# A nanobody against an HTH-type transcriptional regulator

The target is an HTH-type transcriptional regulator from Alphaproteobacteria.

Target sequence: MDARQIMGWNLRLLRVERGLSQERLAFEARIDRAYVGRVERGMENVTISTIEALARALEVPVAALFSQPDRNASQPKPLRPGRKPKGSK

Starting nanobody, numbered sequentially: QVQLVESGGGMVQPGGSLRLSCAASGFISENYRESWVRRAPGKGPEWVSTISWNGGKINYADSVKGRFTISRDNAKNTLYLQMNSLKPEDTALYYCAALNLRTGRYHWGQGTQVTVSS

Folding the sequences together gives this model.
Amino acid sequence: MDARQIMGWNLRLLRVERGLSQERLAFEARIDRAYVGRVERGMENVTISTIEALARALEVPVAALFSQPDRNASQPKPLRPGRKPKGSK
Amino acid sequence: QVQLVESGGGMVQPGGSLRLSCAASGFISENYRESWVRRAPGKGPEWVSTISWNGGKINYADSVKGRFTISRDNAKNTLYLQMNSLKPEDTALYYCAALNLRTGRYHWGQGTQVTVSS
């Protein structure tokens, strides 16, 4: 996975851990909801300022957005690109 | 190094209860946020619940609110998930996870299987 895919996967996990919708996270980070969706799919080259805003909204350090899988983990695999939760919210 | 071991999974009838445990070895402190995440057959990961180390922040997925209770026993260094009124859709492999809020690192357990069927 490249850096955008890693960050997108962690963003989705950290967001759902907080019980936040994409819309609510976008509101807290002061960015567009559709943009959050594209970021989670690894489709955006986000600015450092946007990364900081997302981390602050999630109440985590920036490093959490780039956390790598534990070696001995049976952890959930990343979501596949292009399979976003469209209108099913 | 933090290691997490889940237990308490099994087979249960709809309406039944199970209590999952996640025993941590290694250092867990106020710098950690702990979660339960589940994966049903053929589906992606679904976050279930999160608790801060001191218990001050607790969140649940809408699908489990009122049925599941997350808790932590700091003396035993163990995370719990009490699951009541279980439904077939709760069938999944349940993982515990610990996020180090200082470093941003996640630690994951191996998972424990919960099967709800008549």

All structures and outcomes here are computed rather than measured, and real binding may differ.

## CDR2 and the CDR3 loop

Q: How does the binder mutation p.Lys57Glu affect binding strength?

A: Predicted binding strength decreases. In CDR2, binder Lys57 forms a salt bridge with target Glu59, and the candidate has no reliable pose. Reversing the charge probably removes an attraction that the starting design relies on.

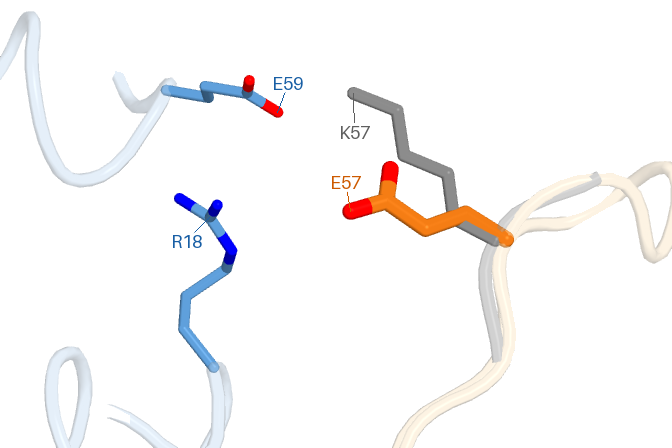
Close-up of p.Lys57Glu, with the old side chain gray, the new one orange, and target Arg18 and Glu59 blue. Each close-up shows one of several predicted models, with close polar atoms joined by dashes; only those that persist from model to model count as bonds in the text.

Q: With p.Leu99Asp, p.Leu101Phe, p.Thr103Ile and p.Tyr106His in CDR3, is binding tighter or looser than in the current lead?

A: Looser, the model predicts. Binder Tyr106 lies against target Leu13, Leu14 and Glu17 and hydrogen-bonds to that glutamate, while the other three positions only graze the target. No dependable pose emerges, and no single mutation can be blamed.

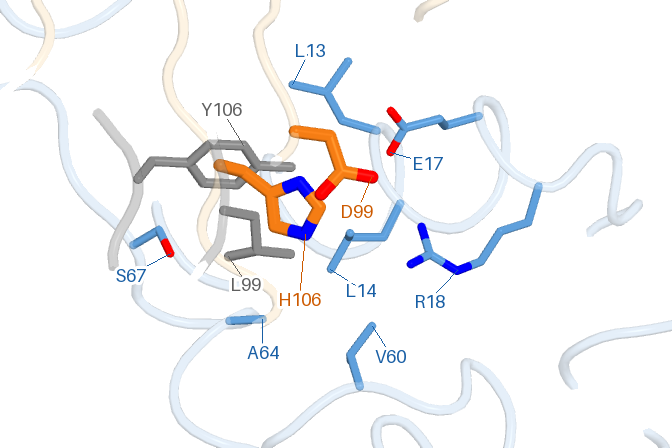
Mutations p.Tyr106His and p.Leu99Asp, with target Leu13, Leu14, Glu17 and Val60.

Q: Before p.Thr103Ser goes on the order sheet, does it hurt binding?

A: No, it is predicted to be essentially neutral. Either CDR3 side chain just brushes target Pro61 and Ala63, so threonine's extra methyl seems dispensable. Some framework contacts rearrange, but the starting design remains the current lead.

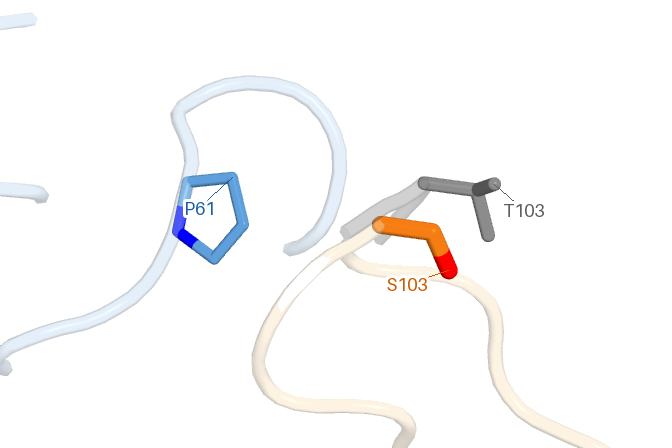
Mutation p.Thr103Ser beside target Pro61.

Q: What do p.Lys57Ser, p.Leu99Pro, p.Leu101Arg and p.Arg102Gln do to predicted binding?

A: Decline. The candidate gives up the lysine that pairs with target Glu59 and alters three lightly touching CDR3 residues. Proline might also distort that loop, but without a trustworthy pose the cause stays open.

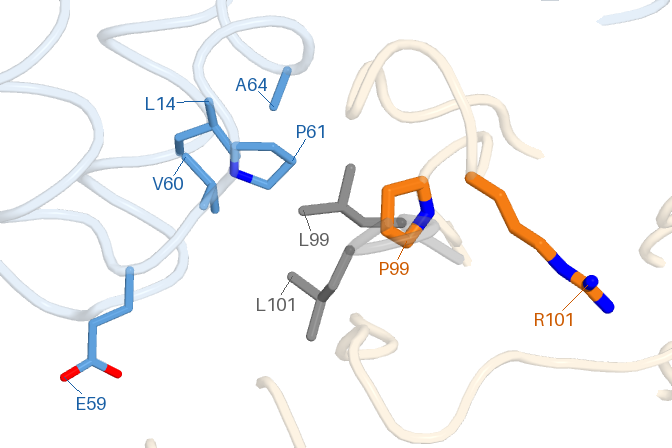
Mutations p.Leu99Pro and p.Leu101Arg, with target Leu14, Glu59, Val60 and Pro61.

Q: What is the impact of p.Ser35Lys, p.Lys57His, p.Gly104Leu and p.His107Lys?

A: Binding is expected to weaken. Binder Ser35 sits against target Glu17, Gly104 skims the target around Pro61, and binder His107 grazes target Asp70. The candidate cannot be placed reliably. Crowding at the two small residues, or loss of the Lys57 salt bridge, could be responsible.

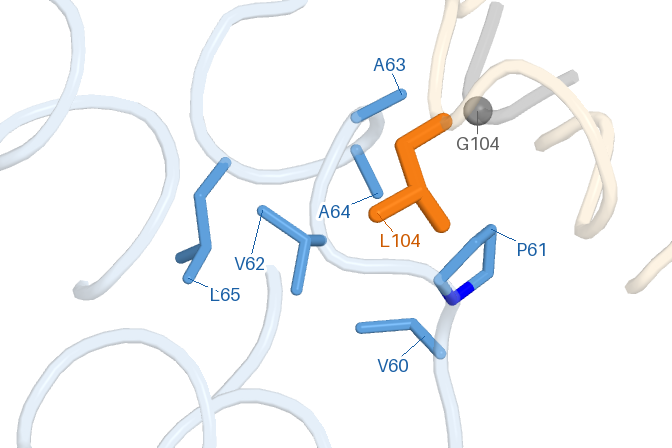
Mutation p.Gly104Leu beside the target stretch from Val60 to Leu65.

Q: Does p.Leu101Val bind more tightly or more loosely than the current lead?

A: Neither; it is predicted to bind about as well, and is not kept. Binder Leu101 makes only glancing contact with target Glu59, Val60 and Pro61, which may explain why a shorter side chain is tolerated. The candidate's pose is uncertain, however.

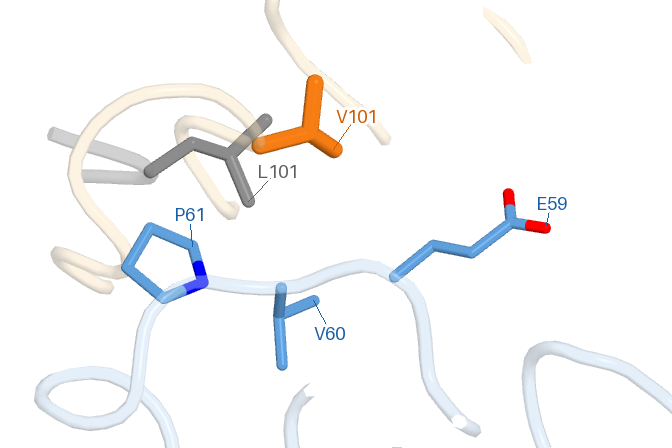
Mutation p.Leu101Val, with target Glu59, Val60 and Pro61.

## The target helix from Leu13 to Arg18

Q: Before ordering p.Ser35Arg, should we expect it to hurt binding?

A: Yes, predicted binding suffers. This CDR1 serine rests against target Glu17, so a positive charge looks attractive, yet no convincing pose results. Arginine may simply be too large for the space.

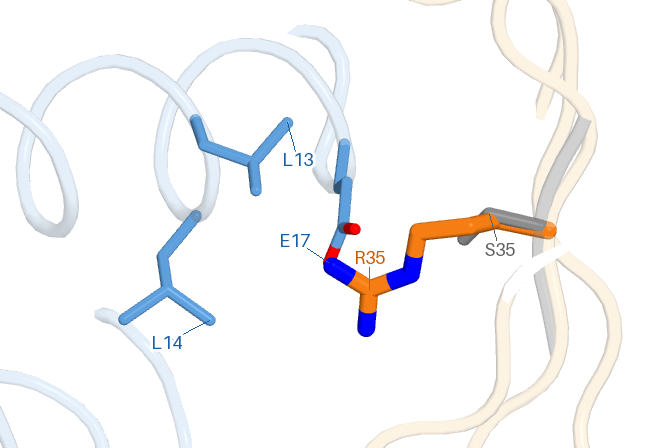
Mutation p.Ser35Arg, with target Leu13, Leu14 and Glu17.

Q: Which word sums up the predicted effect of p.Tyr106Arg?

A: Improvement, and a large one. The CDR3 arginine keeps tyrosine's contact with target Leu13 and its backbone hydrogen bond to target Ser67. It gives up packing against target Leu14 and Glu17, but the hydrogen bond to Glu17 becomes a salt bridge.

Arginine probably suits this spot because its hydrocarbon stem can lie on leucine while its charged tip meets glutamate. Elsewhere, binder Trp47 gains contact with target Leu13, and binder Pro45 leaves target Pro76. This candidate becomes the current lead.

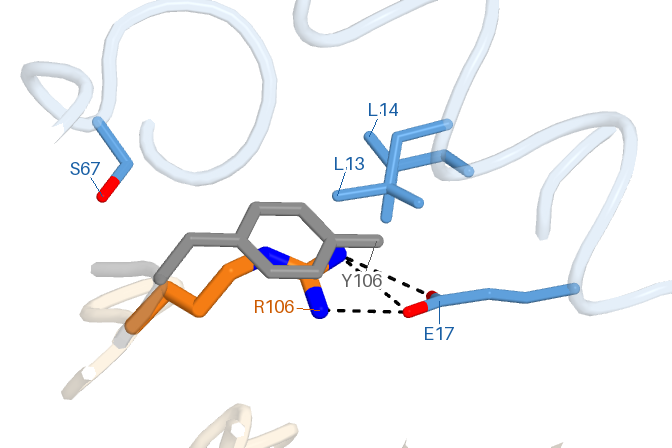
Mutation p.Tyr106Arg, with target Leu13, Leu14, Glu17 and Ser67.

Q: What does p.Arg33Tyr do to binding strength?

A: Computed binding strength falls. In the current lead, CDR1 Arg33 lies against target Glu17 and Arg18 and forms a salt bridge with the former. Tyrosine keeps only the Arg18 contact. Losing the glutamate apparently costs more than is gained by relieving repulsion between the arginines.

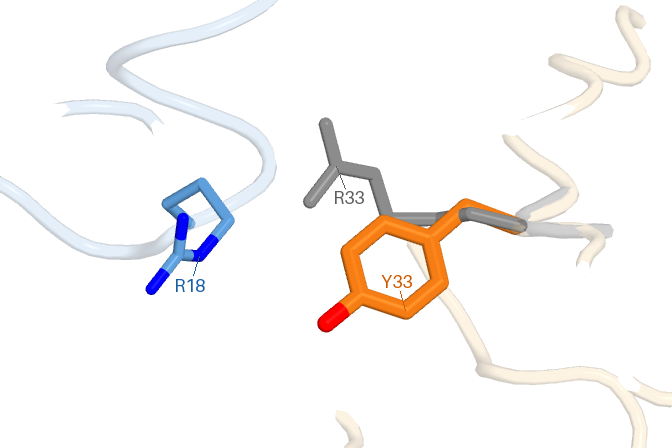
Mutation p.Arg33Tyr beside target Arg18.

Q: Do p.Asn59Arg, p.Leu99Phe, p.Gly104Leu and p.Arg106Leu tighten or loosen binding?

A: They are predicted to loosen it greatly. Leucine cannot replace binder Arg106 in the salt bridge to target Glu17, and binder Asn59, which hydrogen-bonds to that glutamate's backbone, is also gone. Positions 99 and 104 gain bulk too. No pose is reliable, and these effects cannot be separated.

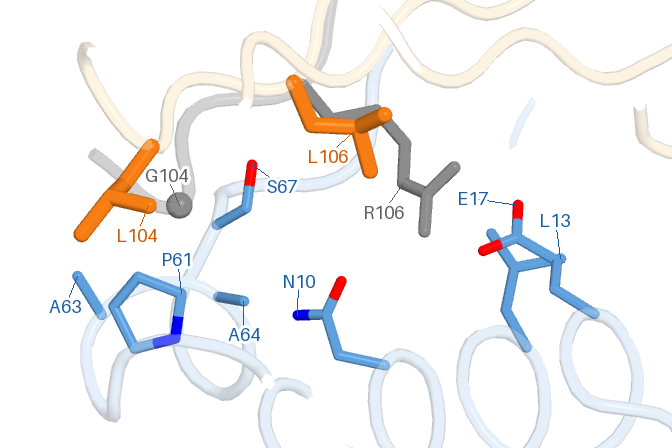
Mutations p.Gly104Leu and p.Arg106Leu, with target Leu13, Glu17, Pro61 and Ser67.

Q: If p.Arg106Thr is ordered on its own, does binding suffer?

A: Yes, severely, according to the prediction. Threonine is short and neutral, and the model finds no settled pose. This single mutation supports the idea that binder position 106 needs reach and positive charge to engage target Glu17.

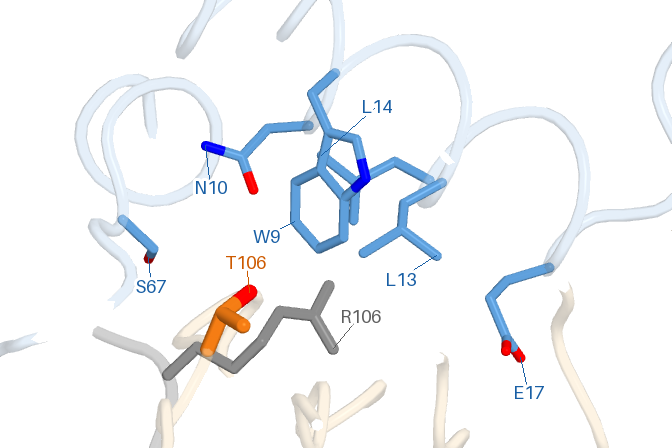
Mutation p.Arg106Thr, with target Leu13, Glu17 and Ser67.

## The loops facing target Pro61 and Arg18

Q: What is the modelled consequence of p.Gly104Phe?

A: Decline, and a steep one. Where the CDR3 glycine only skims the surface, phenylalanine presses against target Val60, Pro61 and Ala64, and its backbone hydrogen-bonds to target Ser67. New framework contacts appear as well, so the added contacts do not explain the result. The pose shifts, suggesting that bulk here pushes the binder into a less favorable position.

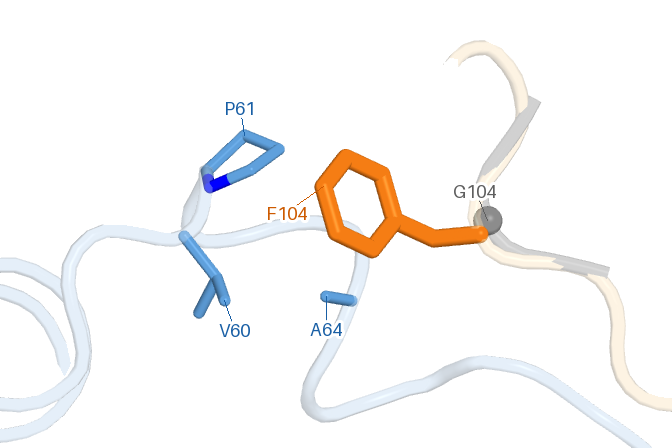
Mutation p.Gly104Phe, with target Val60, Pro61 and Ala64.

Q: How does binding respond to p.Glu30Arg, p.Gly56Ser, p.Lys57Glu and p.Thr103Ser together?

A: Predicted binding strength increases. Binder positions 30 and 56 make no lasting contact before or after, and position 103 still brushes target Pro61 and Ala63. Binder Glu57, however, forms a new salt bridge with target Arg18, a plausible contributor that this candidate does not isolate.

The same mutation hurts the starting design, where binder Lys57 pairs with target Glu59. With Arg106 in place, the lysine has no steady partner, so there is probably less to lose. All four mutations join the current lead.

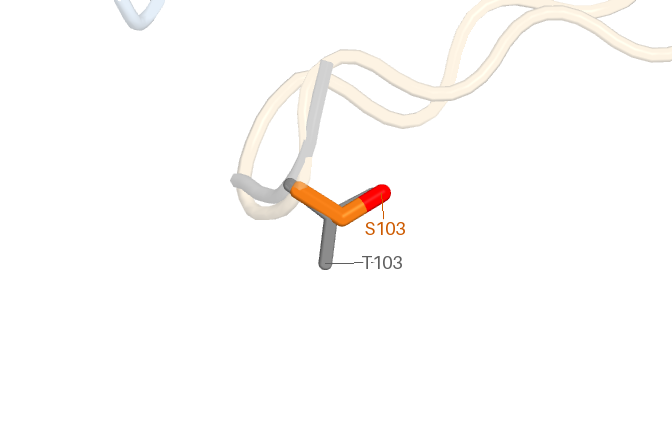
Mutation p.Thr103Ser, with no target residue near enough to draw.

Q: Is binding tighter or looser with p.Arg33Lys, p.Ser35Arg, p.Arg102Tyr and p.Ser103Gly?

A: Much looser, in the prediction. Binder Ser35 now hydrogen-bonds to target Glu17, binder Arg33 lies against target Glu17 and Arg18, and the two CDR3 residues hardly touch. The candidate has no clear pose. Arginine at 35 is a suspect, since it is also unfavorable alone.

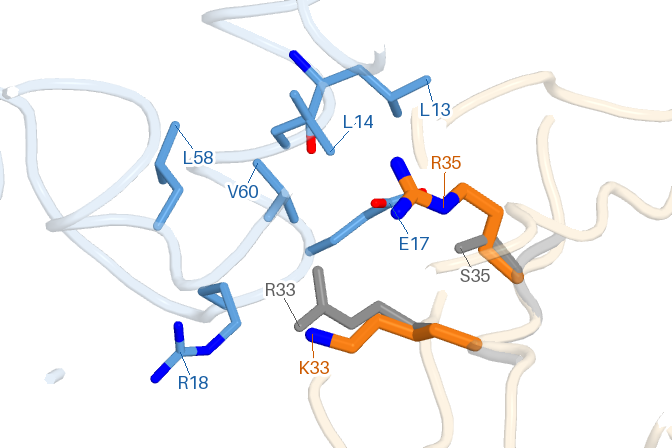
Mutations p.Arg33Lys and p.Ser35Arg, with target Glu17, Arg18 and Leu58.

Q: Before p.Asn54Asp, p.Arg102Val, p.Ser103Thr and p.Arg105Glu go on order, do they harm binding?

A: No, the set is computed to be about neutral. Binder position 54 stays out of steady contact, while 102, 103 and 105 keep their faint contacts around target Pro61, Ala63 and Ser67. Charge seems to matter little at this fringe. The current lead is unchanged.

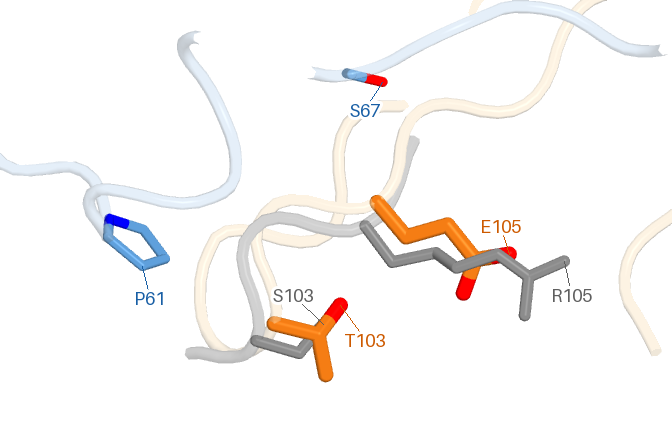
Mutations p.Ser103Thr and p.Arg105Glu, with target Pro61 and Ser67.

## The binder face opposite target Glu17

Q: What verdict describes predicted binding after p.Ser35Gly?

A: Decline, by a wide margin. Glycine lacks the hydroxyl that bonds to target Glu17 and makes no steady contact. Given the results with lysine and arginine, this binder position appears to need a side chain that is both small and polar.

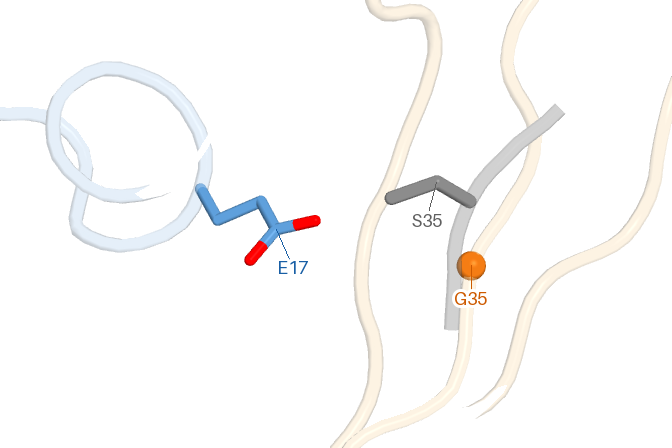
Mutation p.Ser35Gly beside target Glu17.

Q: What impact do p.Thr50Arg, p.Ser103Leu, p.Gly104Trp and p.Arg106Val have?

A: Modelled binding strength drops sharply. The binder adopts a different pose, with its Trp104 against target Arg18 and Val60, its Arg50 only grazing target Val16 and Glu17, and its Leu103 out of contact. Binder Val106 still meets target Leu13 and Ser67 but cannot form the salt bridge. Lost charge pairing and added bulk may both contribute.

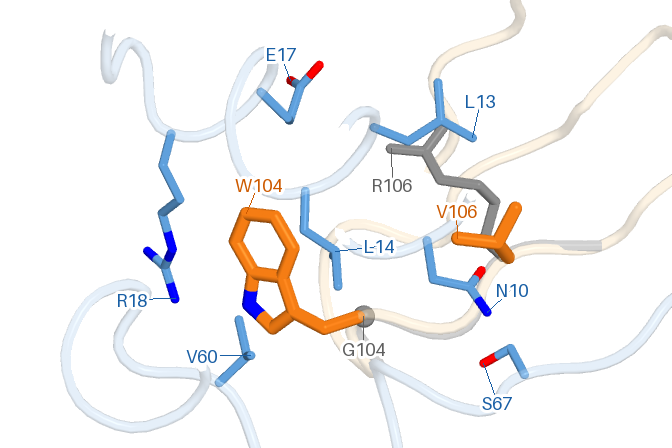
Mutations p.Arg106Val and p.Gly104Trp, with target Leu13, Glu17, Arg18 and Val60.

Q: Does a candidate with p.Arg33Asp, p.Leu99Met, p.Ser103Met and p.Gly104Leu hold on more tightly or more loosely?

A: Far more loosely, the model suggests. Aspartate at binder position 33 would put negative charge near target Glu17. The other mutations alter light CDR3 contacts and again replace the small Gly104. With no credible pose, repulsion and crowding remain guesses.

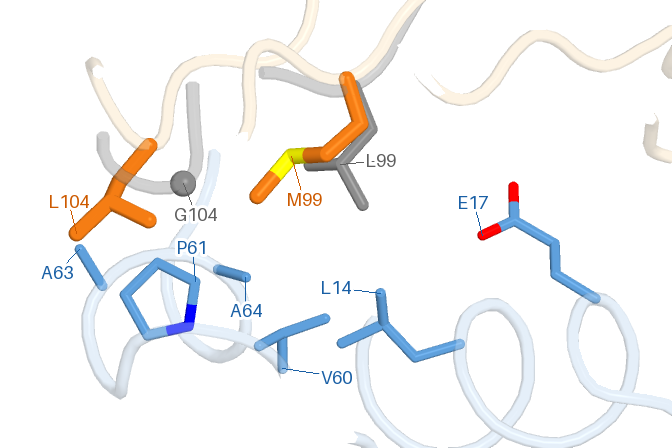
Mutations p.Gly104Leu and p.Leu99Met, with target Leu14, Glu17, Pro61 and Ala64.

Q: Would ordering p.Thr50Arg alone cost any binding?

A: Yes, predicted binding suffers badly. Like the CDR2 threonine, arginine rests against target Glu17, and it even adds a hydrogen bond to that residue's backbone. But binder Arg33 loses its packing against target Glu17 and Arg18, and binder Asn59 loses its own bond to the Glu17 backbone. The larger side chain seems to displace its neighbors.

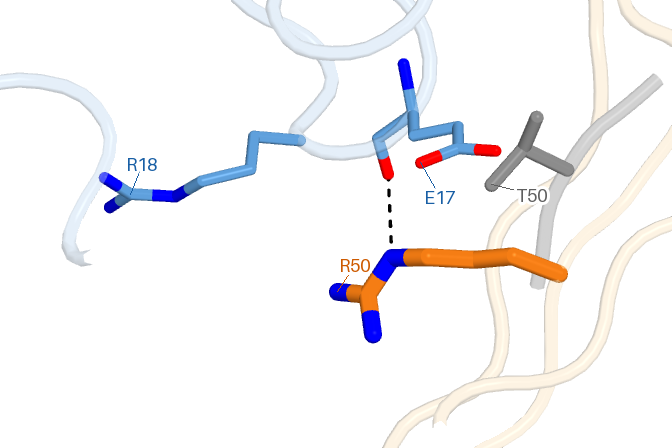
Mutation p.Thr50Arg, with target Glu17 and Arg18.

## The interface as a whole

The best design carries p.Glu30Arg, p.Gly56Ser, p.Lys57Glu, p.Thr103Ser and p.Tyr106Arg. It is predicted to bind far better than the starting nanobody, and its interface is modelled with confidence.

Final sequence: QVQLVESGGGMVQPGGSLRLSCAASGFISRNYRESWVRRAPGKGPEWVSTISWNGSEINYADSVKGRFTISRDNAKNTLYLQMNSLKPEDTALYYCAALNLRSGRRHWGQGTQVTVSS

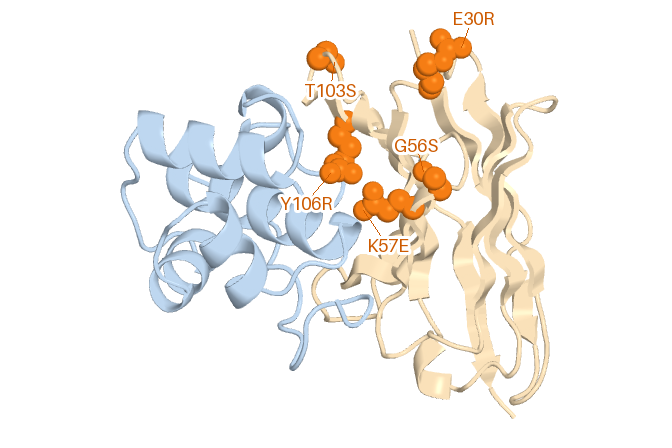
The final complex, with the target pale blue, the binder pale orange and the mutated side chains as orange spheres.

The predictions favor a binder built around target Glu17. That means a long, positive arginine at binder position 106 for the salt bridge, a small hydrogen-bonding serine at 35, and a compact threonine at 50 that leaves room for Arg33 and Asn59. With Arg106 present, glutamate at binder position 57 can pair with target Arg18, although its benefit is seen only alongside other mutations.

The framework adds contacts that no candidate tests directly. Binder Trp47 and Trp108 cover the hydrophobic patch of target Trp9, Leu13 and Val16, and binder Glu46 pairs with target Arg80.

Binder positions 101, 102, 103 and 105 appear to tolerate some variation. The predictions argue against removing the charge at 106 or the hydroxyl at 35, replacing Arg33 with tyrosine, and putting bulky side chains at 35, 50 or 104, even where they make new contacts.